Interface mutations in a nanobody designed against an Algibacter DUF306 protein

The starting design was a nanobody modelled with its CDR3 loop lying along a strand of the target, a DUF306 domain-containing protein from Algibacter. No experiment stands behind the structures or binding outcomes described here; all are predictions. Numbering runs sequentially along each chain and follows no antibody scheme.

Target sequence: MKILSTLLFAMLVITSCGNKPNAEKLSGEFHIISLDQNSELPKNLTITFDAETKKISGFSGCNNFFGSFTVTDGVLQFGQMGSTRKMCAGDANKIETEMLQMLSKVNTFSFENDTLNLKVDDAILLKAKK

Starting nanobody: DVQLVESGGGLVQAGGSLRVSCAASGRTSSLIGVGWFRQAPGKEREFVAAILWRGGSTYYADSVKGRFTISRDSAKNTVYLQMNSLKPEDTAVYYCAAKADGFLLYFDDEDDYDYWGQGTQVTVSS

Backbone model:
């Protein structure tokens, strides 16, 4: 009777390690295709993930930005960010502000094929593709 | 509020090294970044280096890249600027500045920093 109980206990331990978002795909350069519901964006907005160092970098419309990220149990958080503040023509500074503010709110992510969704709870804040 | 006190300035010969320190006190739990700026006689204040408090990412002006290193000791709430291969053009008053609260530091924009030290003089003789 004790032998059956031990085998069942071992099988339960094996089943506890699943169903997290695929954080391994948070690697490389992604091109931003929408901010919230706005898909009329400059073509060169990017975010690049370095999965080994947990660093990010990218282009937000006028300036380059840098920072860090963490992923723990499907929770994605961007750390404090740094950027230069050069002035650019047109709406570039507004797009930059919107993108970086949305990154500050992200707490999870999902993939739809090769499309990365950066989300706050169930709401998609930003979509990006490789 | 955050208070900042610089120390470690002095006179040094060209090619020499010097380390300046910036001790932070007060509401330090909300620091997001610390920067060093400098002002030479007759010139406007310019960005030197910055460090993000969490994650420790660093940024340097081109004129000091490879010669200066910014670092922090979070247990002491102190930021260091190690200045190597010093040149006479590095002569300036060095100021530390801090941003608290928020998410984003515009690290080369002095107007983005909320708190400033009194400065420490660095003089590099030829």
């Amino acid at each position: 009777m004790k032998i059956l109980s031990t085998l069942l206990f071992a099988m339960l331990v094996i089943t506890s390690c699943g169903n997290k978002p695929n954080a391994e795909k948070l690697s490389g350069e992604f091109h931003i295709i929408s901010l919230d519901q706005n898909s009329e964006l400059p073509k060169n907005l990017t975010i690049t993930f370095d999965a080994e160092t947990k660093k990010i970098s990218g282009f937000s419309g006028c300036n380059n930005f840098f920072g860090s990220f963490t992923v723990t149990d499907g929770v994605l958080q961007f750390g404090q960010m740094g950027s230069t503040r050069k002035m650019c023509a047109g709406d570039a500074n507004k797009i930059e502000t919107e993108m970086l503010q949305m990154l500050s709110k992200v707490n999870t992510f999902s993939f739809e094929n090769d499309t990365l969704n950066l989300k706050v709870d169930d709401a998609i804040l930003l979509k990006a593709k490789k | 509020d955050v208070q900042l006190v610089e120390s470690g300035g002095g006179l040094v010969q060209a090619g020499g090294s010097l380390r300046v320190s910036c001790a932070a006190s007060g509401r330090t739990s909300s620091l997001i970044g610390v920067g060093w700026f400098r002002q030479a006689p007759g010139k406007e204040r310019e960005f030197v280096a910055a460090i993000l408090w969490r994650g420790g990412s660093t940024y340097y002006a081109d004129s000091v890249k490879g010669r200066f290193t910014i670092s922090r000791d979070s247990a002491k709430n102190t930021v260091y600027l190690q200045m190597n291969s010093l040149k006479p053009e590095d002569t300036a008053v060095y100021y530390c500045a801090a941003k608290a609260d928020g998410f984003l530091l515009y690290f080369d924009d002095e107007d983005d920093y909320d708190y400033w030290g009194q400065g420490t003089q660095v003089t590099v003789s030829s």

In CDR3, Phe103, Leu105 and Phe107 formed backbone hydrogen bonds with target Met81 and Ser83, much as neighbouring strands do in a sheet. CDR1 and CDR2 met the target around its Gln80 and Phe66. Each variant was built on the best design so far and compared with it, and mutations were carried forward only where stated.

The first variant changed leucine 104 and tyrosine 106, both in CDR3, to glutamate. The leucine had rested against target Met81, Gly82 and Leu100, and the tyrosine against target Ser83 and Arg85. The variant ranked far lower. It could not be placed reliably on the target, perhaps because a charge beside methionine and leucine is costly to bury, although either mutation could have been responsible.

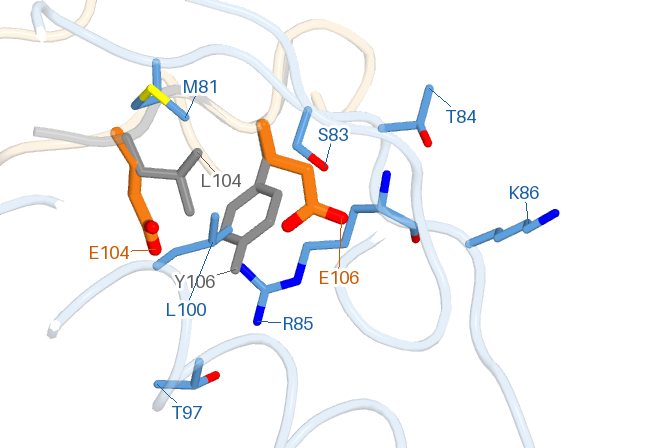
Glutamates 104 and 106, overlaid on the earlier pose near target Met81, Arg85 and Leu100, with old side chains gray, new ones orange and target residues blue. These views use one predicted model apiece and draw its polar contacts as dashes; the description keeps to bonds found in a majority of the models.

Isoleucine 32 to valine, in CDR1, was paired with phenylalanine 103 to leucine. Ile32 had touched target Gln80, while Phe103 lay among target Phe78, Met81 and Ser104. The pair was predicted to weaken binding greatly. No dependable pose emerged, and the smaller side chains may have left too little nonpolar surface in contact.

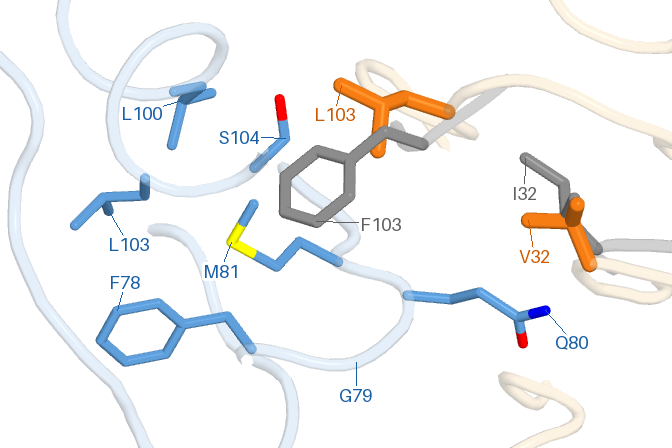
Isoleucine 32 to valine and phenylalanine 103 to leucine, with target Phe78, Gln80 and Met81.

Aspartate 108 to histidine altered a CDR3 residue that lay against target Thr84 and hydrogen-bonded to the backbone of target Arg85. This mutation alone gave a much poorer predicted binder. Its position on the target was uncertain. A compact carboxylate readily accepts a bond from a backbone amide, and the bulkier, mostly neutral ring probably could not substitute.

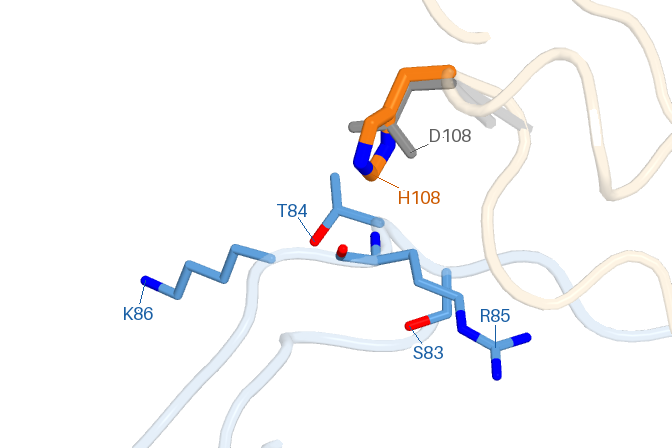
Aspartate 108 to histidine, overlaid on the earlier pose beside target Thr84 and Arg85.

Another variant combined aspartate 108 to serine, at that same Thr84 and Arg85 contact, with tryptophan 53 to tyrosine in CDR2, where the tryptophan had only grazed target Gln80. Affinity was expected to fall sharply. Tyr53 made no lasting contact, and Ser108 merely brushed Arg85. Binder Phe103 reached Gln80, but binder Leu31 and Arg54 lost their hydrogen bonds to it. The missing aspartate bond was again a plausible cause.

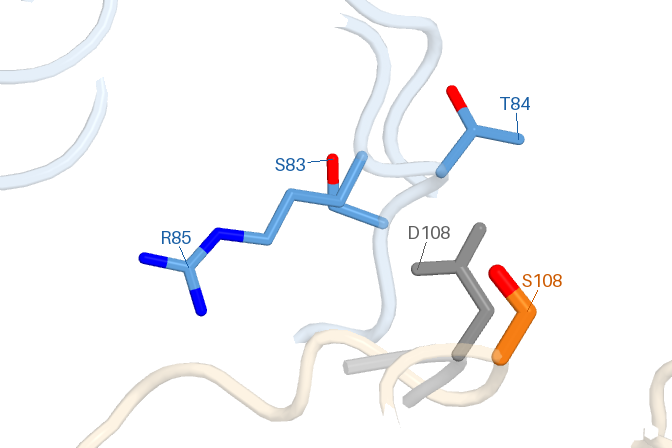
Aspartate 108 to serine, with target Ser83, Thr84 and Arg85.

In CDR2, leucine 52 to arginine accompanied arginine 54 to serine. Leu52 had contacted target Met81 and Gly82, and Arg54 had leaned on and hydrogen-bonded to target Gln80. These mutations were predicted to be very harmful. With no trustworthy pose to inspect, a long, charged side chain crowding the target strand remained only a possible explanation.

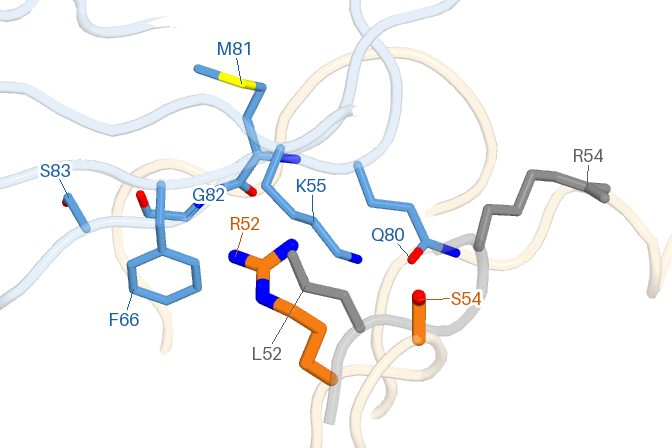
Leucine 52 to arginine and arginine 54 to serine, with target Gln80, Met81 and Gly82.

Leucine 52 to proline and leucine 104 to tyrosine replaced two binder residues adjoining target Met81 and Gly82, the latter also touching target Leu100. This variant ranked far below the best design so far. Its binding mode was unresolved. Proline may have distorted the backbone, or tyrosine may have been too large for the space.

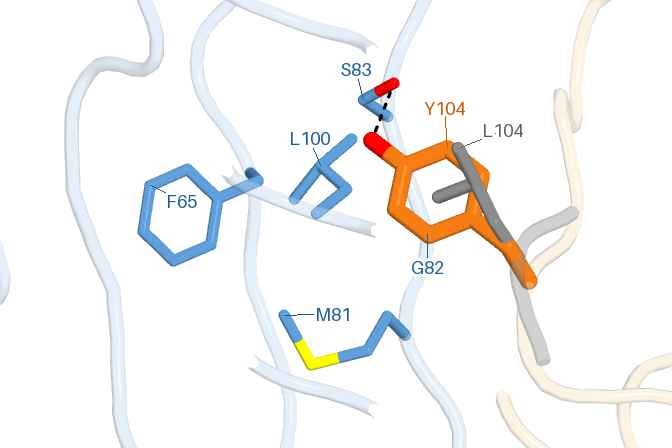
Leucine 104 to tyrosine, with target Met81, Gly82 and Leu100.

Leucine 105 to phenylalanine changed a residue whose backbone bonded to target Met81 and Ser83. The mutation was predicted to strengthen binding and was carried forward. Phe105 kept those bonds, binder Phe103 gained contact with target Gln80, and binder Leu31 and Arg54 lost their hold on it. These contacts did not explain the gain, though the ring may have steadied the loop.

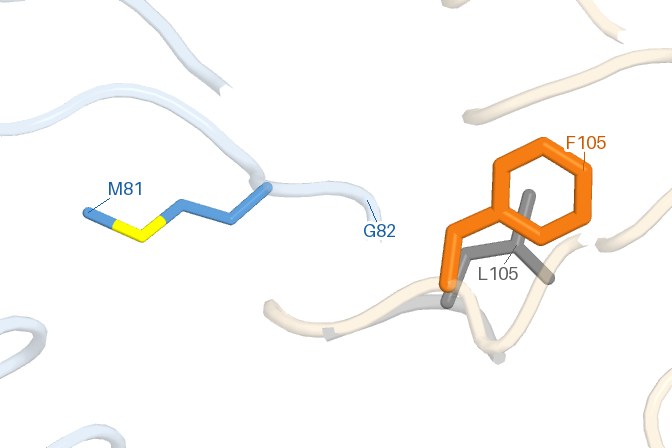
Leucine 105 to phenylalanine, with target Met81 and Gly82.

Leucine 52 to threonine was tried with glycine 55 to alanine, also in CDR2. Leu52 by then only skimmed target Phe66, Gly67 and Gln80 to Gly82, and Gly55 lightly touched target Lys55. The result was a poorer predicted binder. Thr52 settled against Phe66 and Ala55 brushed target Ser68, which left the decline unexplained, although losing glycine's flexibility could have strained the loop.

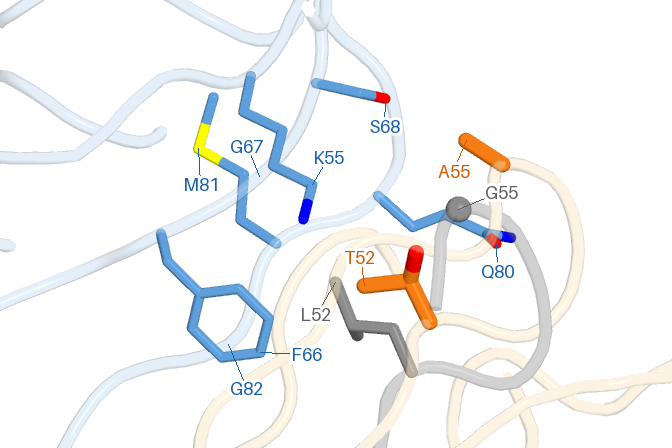
Leucine 52 to threonine and glycine 55 to alanine, with target Lys55, Phe66 and Ser68.

Phenylalanine 107 to tyrosine added a hydroxyl to a ring lying against target Phe66, Gly82, Ser83 and Thr84. It was predicted to be harmless but no improvement, and was set aside. Tyr107 lost the Phe66 contact yet kept the others and the backbone bond to Ser83, suggesting that either ring could cover the strand.

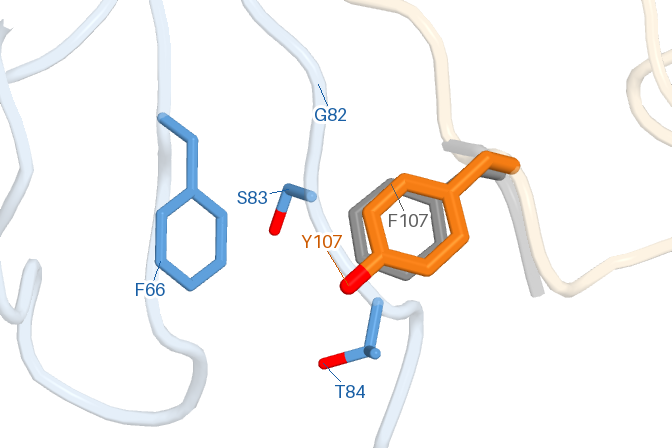
Phenylalanine 107 to tyrosine, with target Phe66, Gly82, Ser83 and Thr84.

Phenylalanine 107 to tyrosine was then combined with leucine 104 to valine, which shortened a side chain touching target Met81 and Leu100. The variant ranked higher, and both mutations were carried forward. Val104 retained only the Leu100 contact, Tyr107 sat as in the preceding variant, and binder Asp112 gained a salt bridge to target Arg85. Since the tyrosine alone had been neutral, valine probably supplied the gain, possibly with its help. Valine favors extended backbones and may have suited the strand pairing.

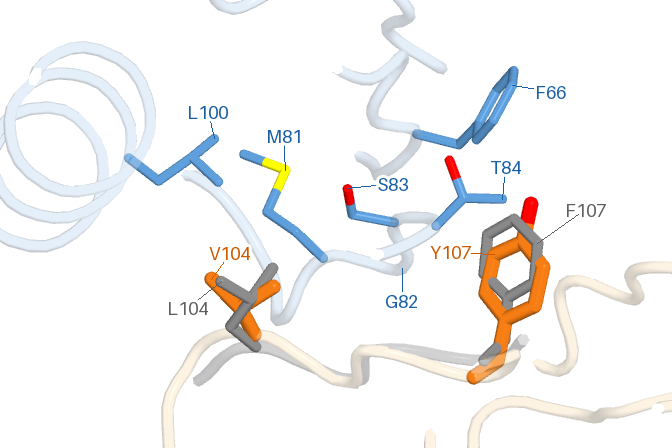
Leucine 104 to valine and phenylalanine 107 to tyrosine, with target Met81, Ser83 and Leu100.

Glycine 55 to aspartate placed a charge at a binder position that now had no persistent target contact. Predicted binding was essentially unchanged, and the mutation was not kept. Asp55 did form a salt bridge with target Lys55, but such pairs at an interface's edge often barely repay the cost of shedding water.

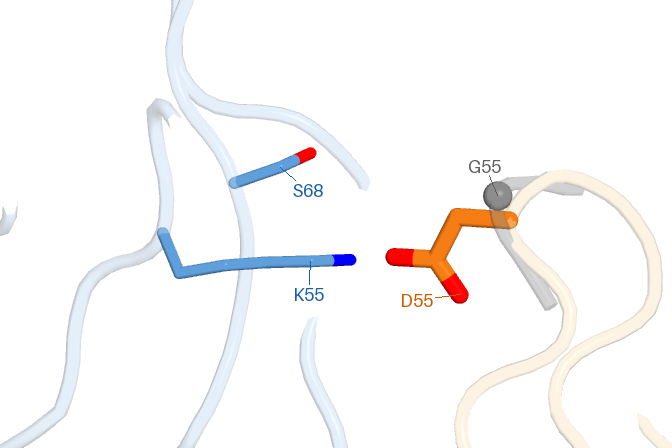
Glycine 55 to aspartate, with target Lys55 and Ser68.

Phenylalanine 103 to tryptophan came with aspartate 108 to threonine. Phe103 had nestled among target Phe78 to Met81, Leu103 and Ser104, while Asp108 still held target Thr84 and Arg85. Together the mutations were expected to reduce affinity. Trp103 bonded to the backbone of target Leu100 but lost target Leu103, and binder Val104 touched Met81. Thr108 made only glancing contacts, and binder Asp112 lost its salt bridge. The losses around Arg85 may have outweighed the new bond.

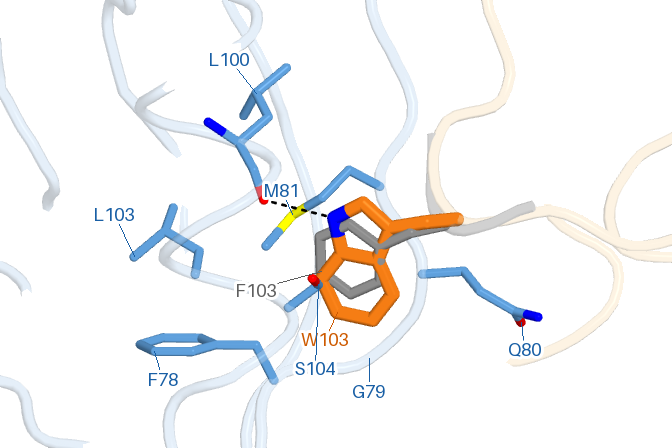
Phenylalanine 103 to tryptophan, with target Phe78, Met81, Leu100 and Leu103.

Tyrosine 107 to histidine was joined by aspartate 109 to tryptophan. Tyr107 had covered target Gly82 to Thr84, and Asp109 had formed a salt bridge with target Arg85. Predicted binding weakened greatly. His107 added a hydrogen bond to the target Ser83 backbone, but both it and binder Tyr59 lost contact with Gly82. Trp109 still touched Arg85, yet the salt bridges from binder positions 109 and 112 vanished, a likely part of the penalty.

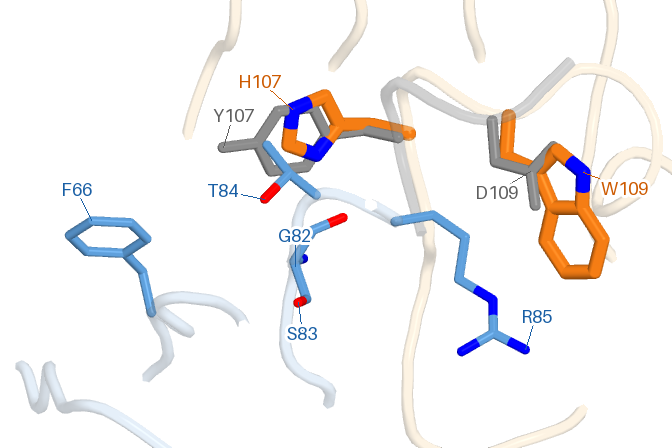
Tyrosine 107 to histidine and aspartate 109 to tryptophan, with target Gly82, Ser83 and Arg85.

Phenylalanine 103 to valine and aspartate 108 to glutamine altered the ring beside target Phe78 and Met81 and the residue bonded to the target Arg85 backbone. The variant was a far poorer predicted binder. No convincing pose was found, perhaps because both ends of the paired segment had been loosened at once.

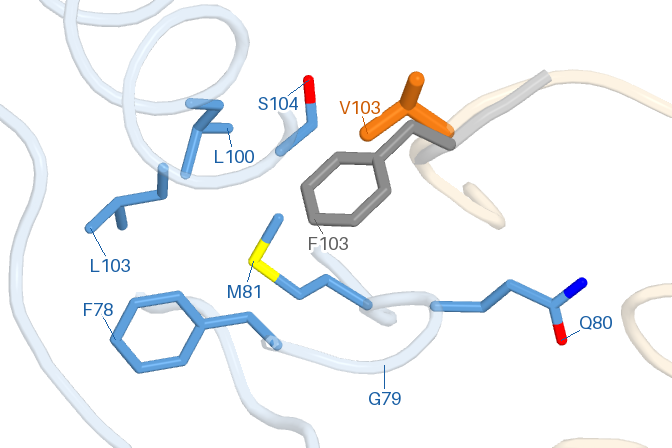
Phenylalanine 103 to valine, with target Phe78, Met81 and Leu103.

Tyrosine 106 to leucine replaced the ring lying against target Ser83 and Arg85. This single mutation was predicted to be strongly harmful. Leu106 touched the same residues, but binder Gly102 lost its hydrogen bond to target Gln80 and binder Asp112 its salt bridge. A flat aromatic face may have positioned Arg85 in a way that leucine could not.

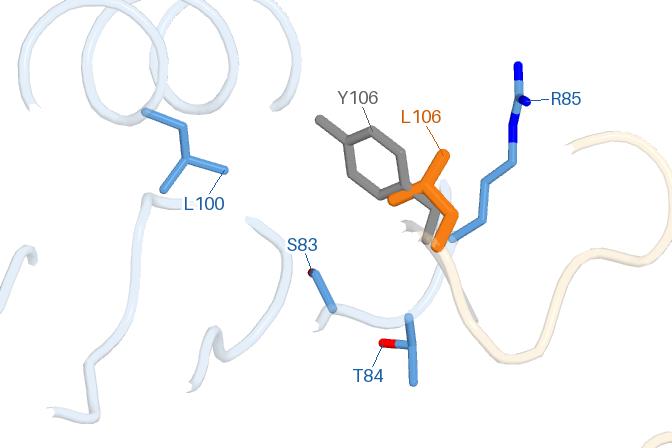
Tyrosine 106 to leucine, with target Ser83, Thr84 and Arg85.

The best design overall carried leucine 104 to valine, leucine 105 to phenylalanine and phenylalanine 107 to tyrosine. It ranked far higher than the starting design, with a confidently modelled interface.

Final nanobody: DVQLVESGGGLVQAGGSLRVSCAASGRTSSLIGVGWFRQAPGKEREFVAAILWRGGSTYYADSVKGRFTISRDSAKNTVYLQMNSLKPEDTAVYYCAAKADGFVFYYDDEDDYDYWGQGTQVTVSS

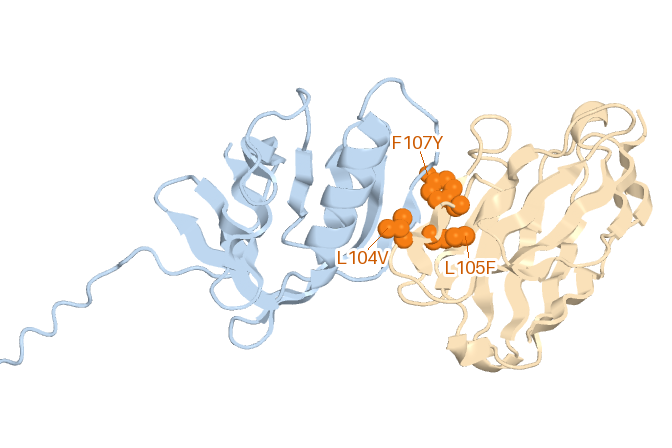
The final complex, with the target pale blue, the binder pale orange and the mutated side chains as orange spheres.

Overall, the predictions favored a CDR3 that paired its backbone with target Met81 and Ser83 and was secured at both ends. At one end, they favored phenylalanine at binder position 103 near target Phe78, a small nonpolar residue at 104 against target Leu100, and phenylalanine at 105. Toward the other, they favored tyrosine at binder position 106, phenylalanine or tyrosine at 107, and aspartates at 108, 109 and 112 around target Arg85. Replacing binder Tyr106 with leucine or Asp108 with histidine were the clearest changes to avoid, and every other variant lacking Asp108 also ranked lower. So did those replacing binder Leu52 or Phe103, or putting glutamate or tyrosine at 104, although these were tested only alongside other mutations. An added salt bridge to target Lys55 brought no predicted benefit.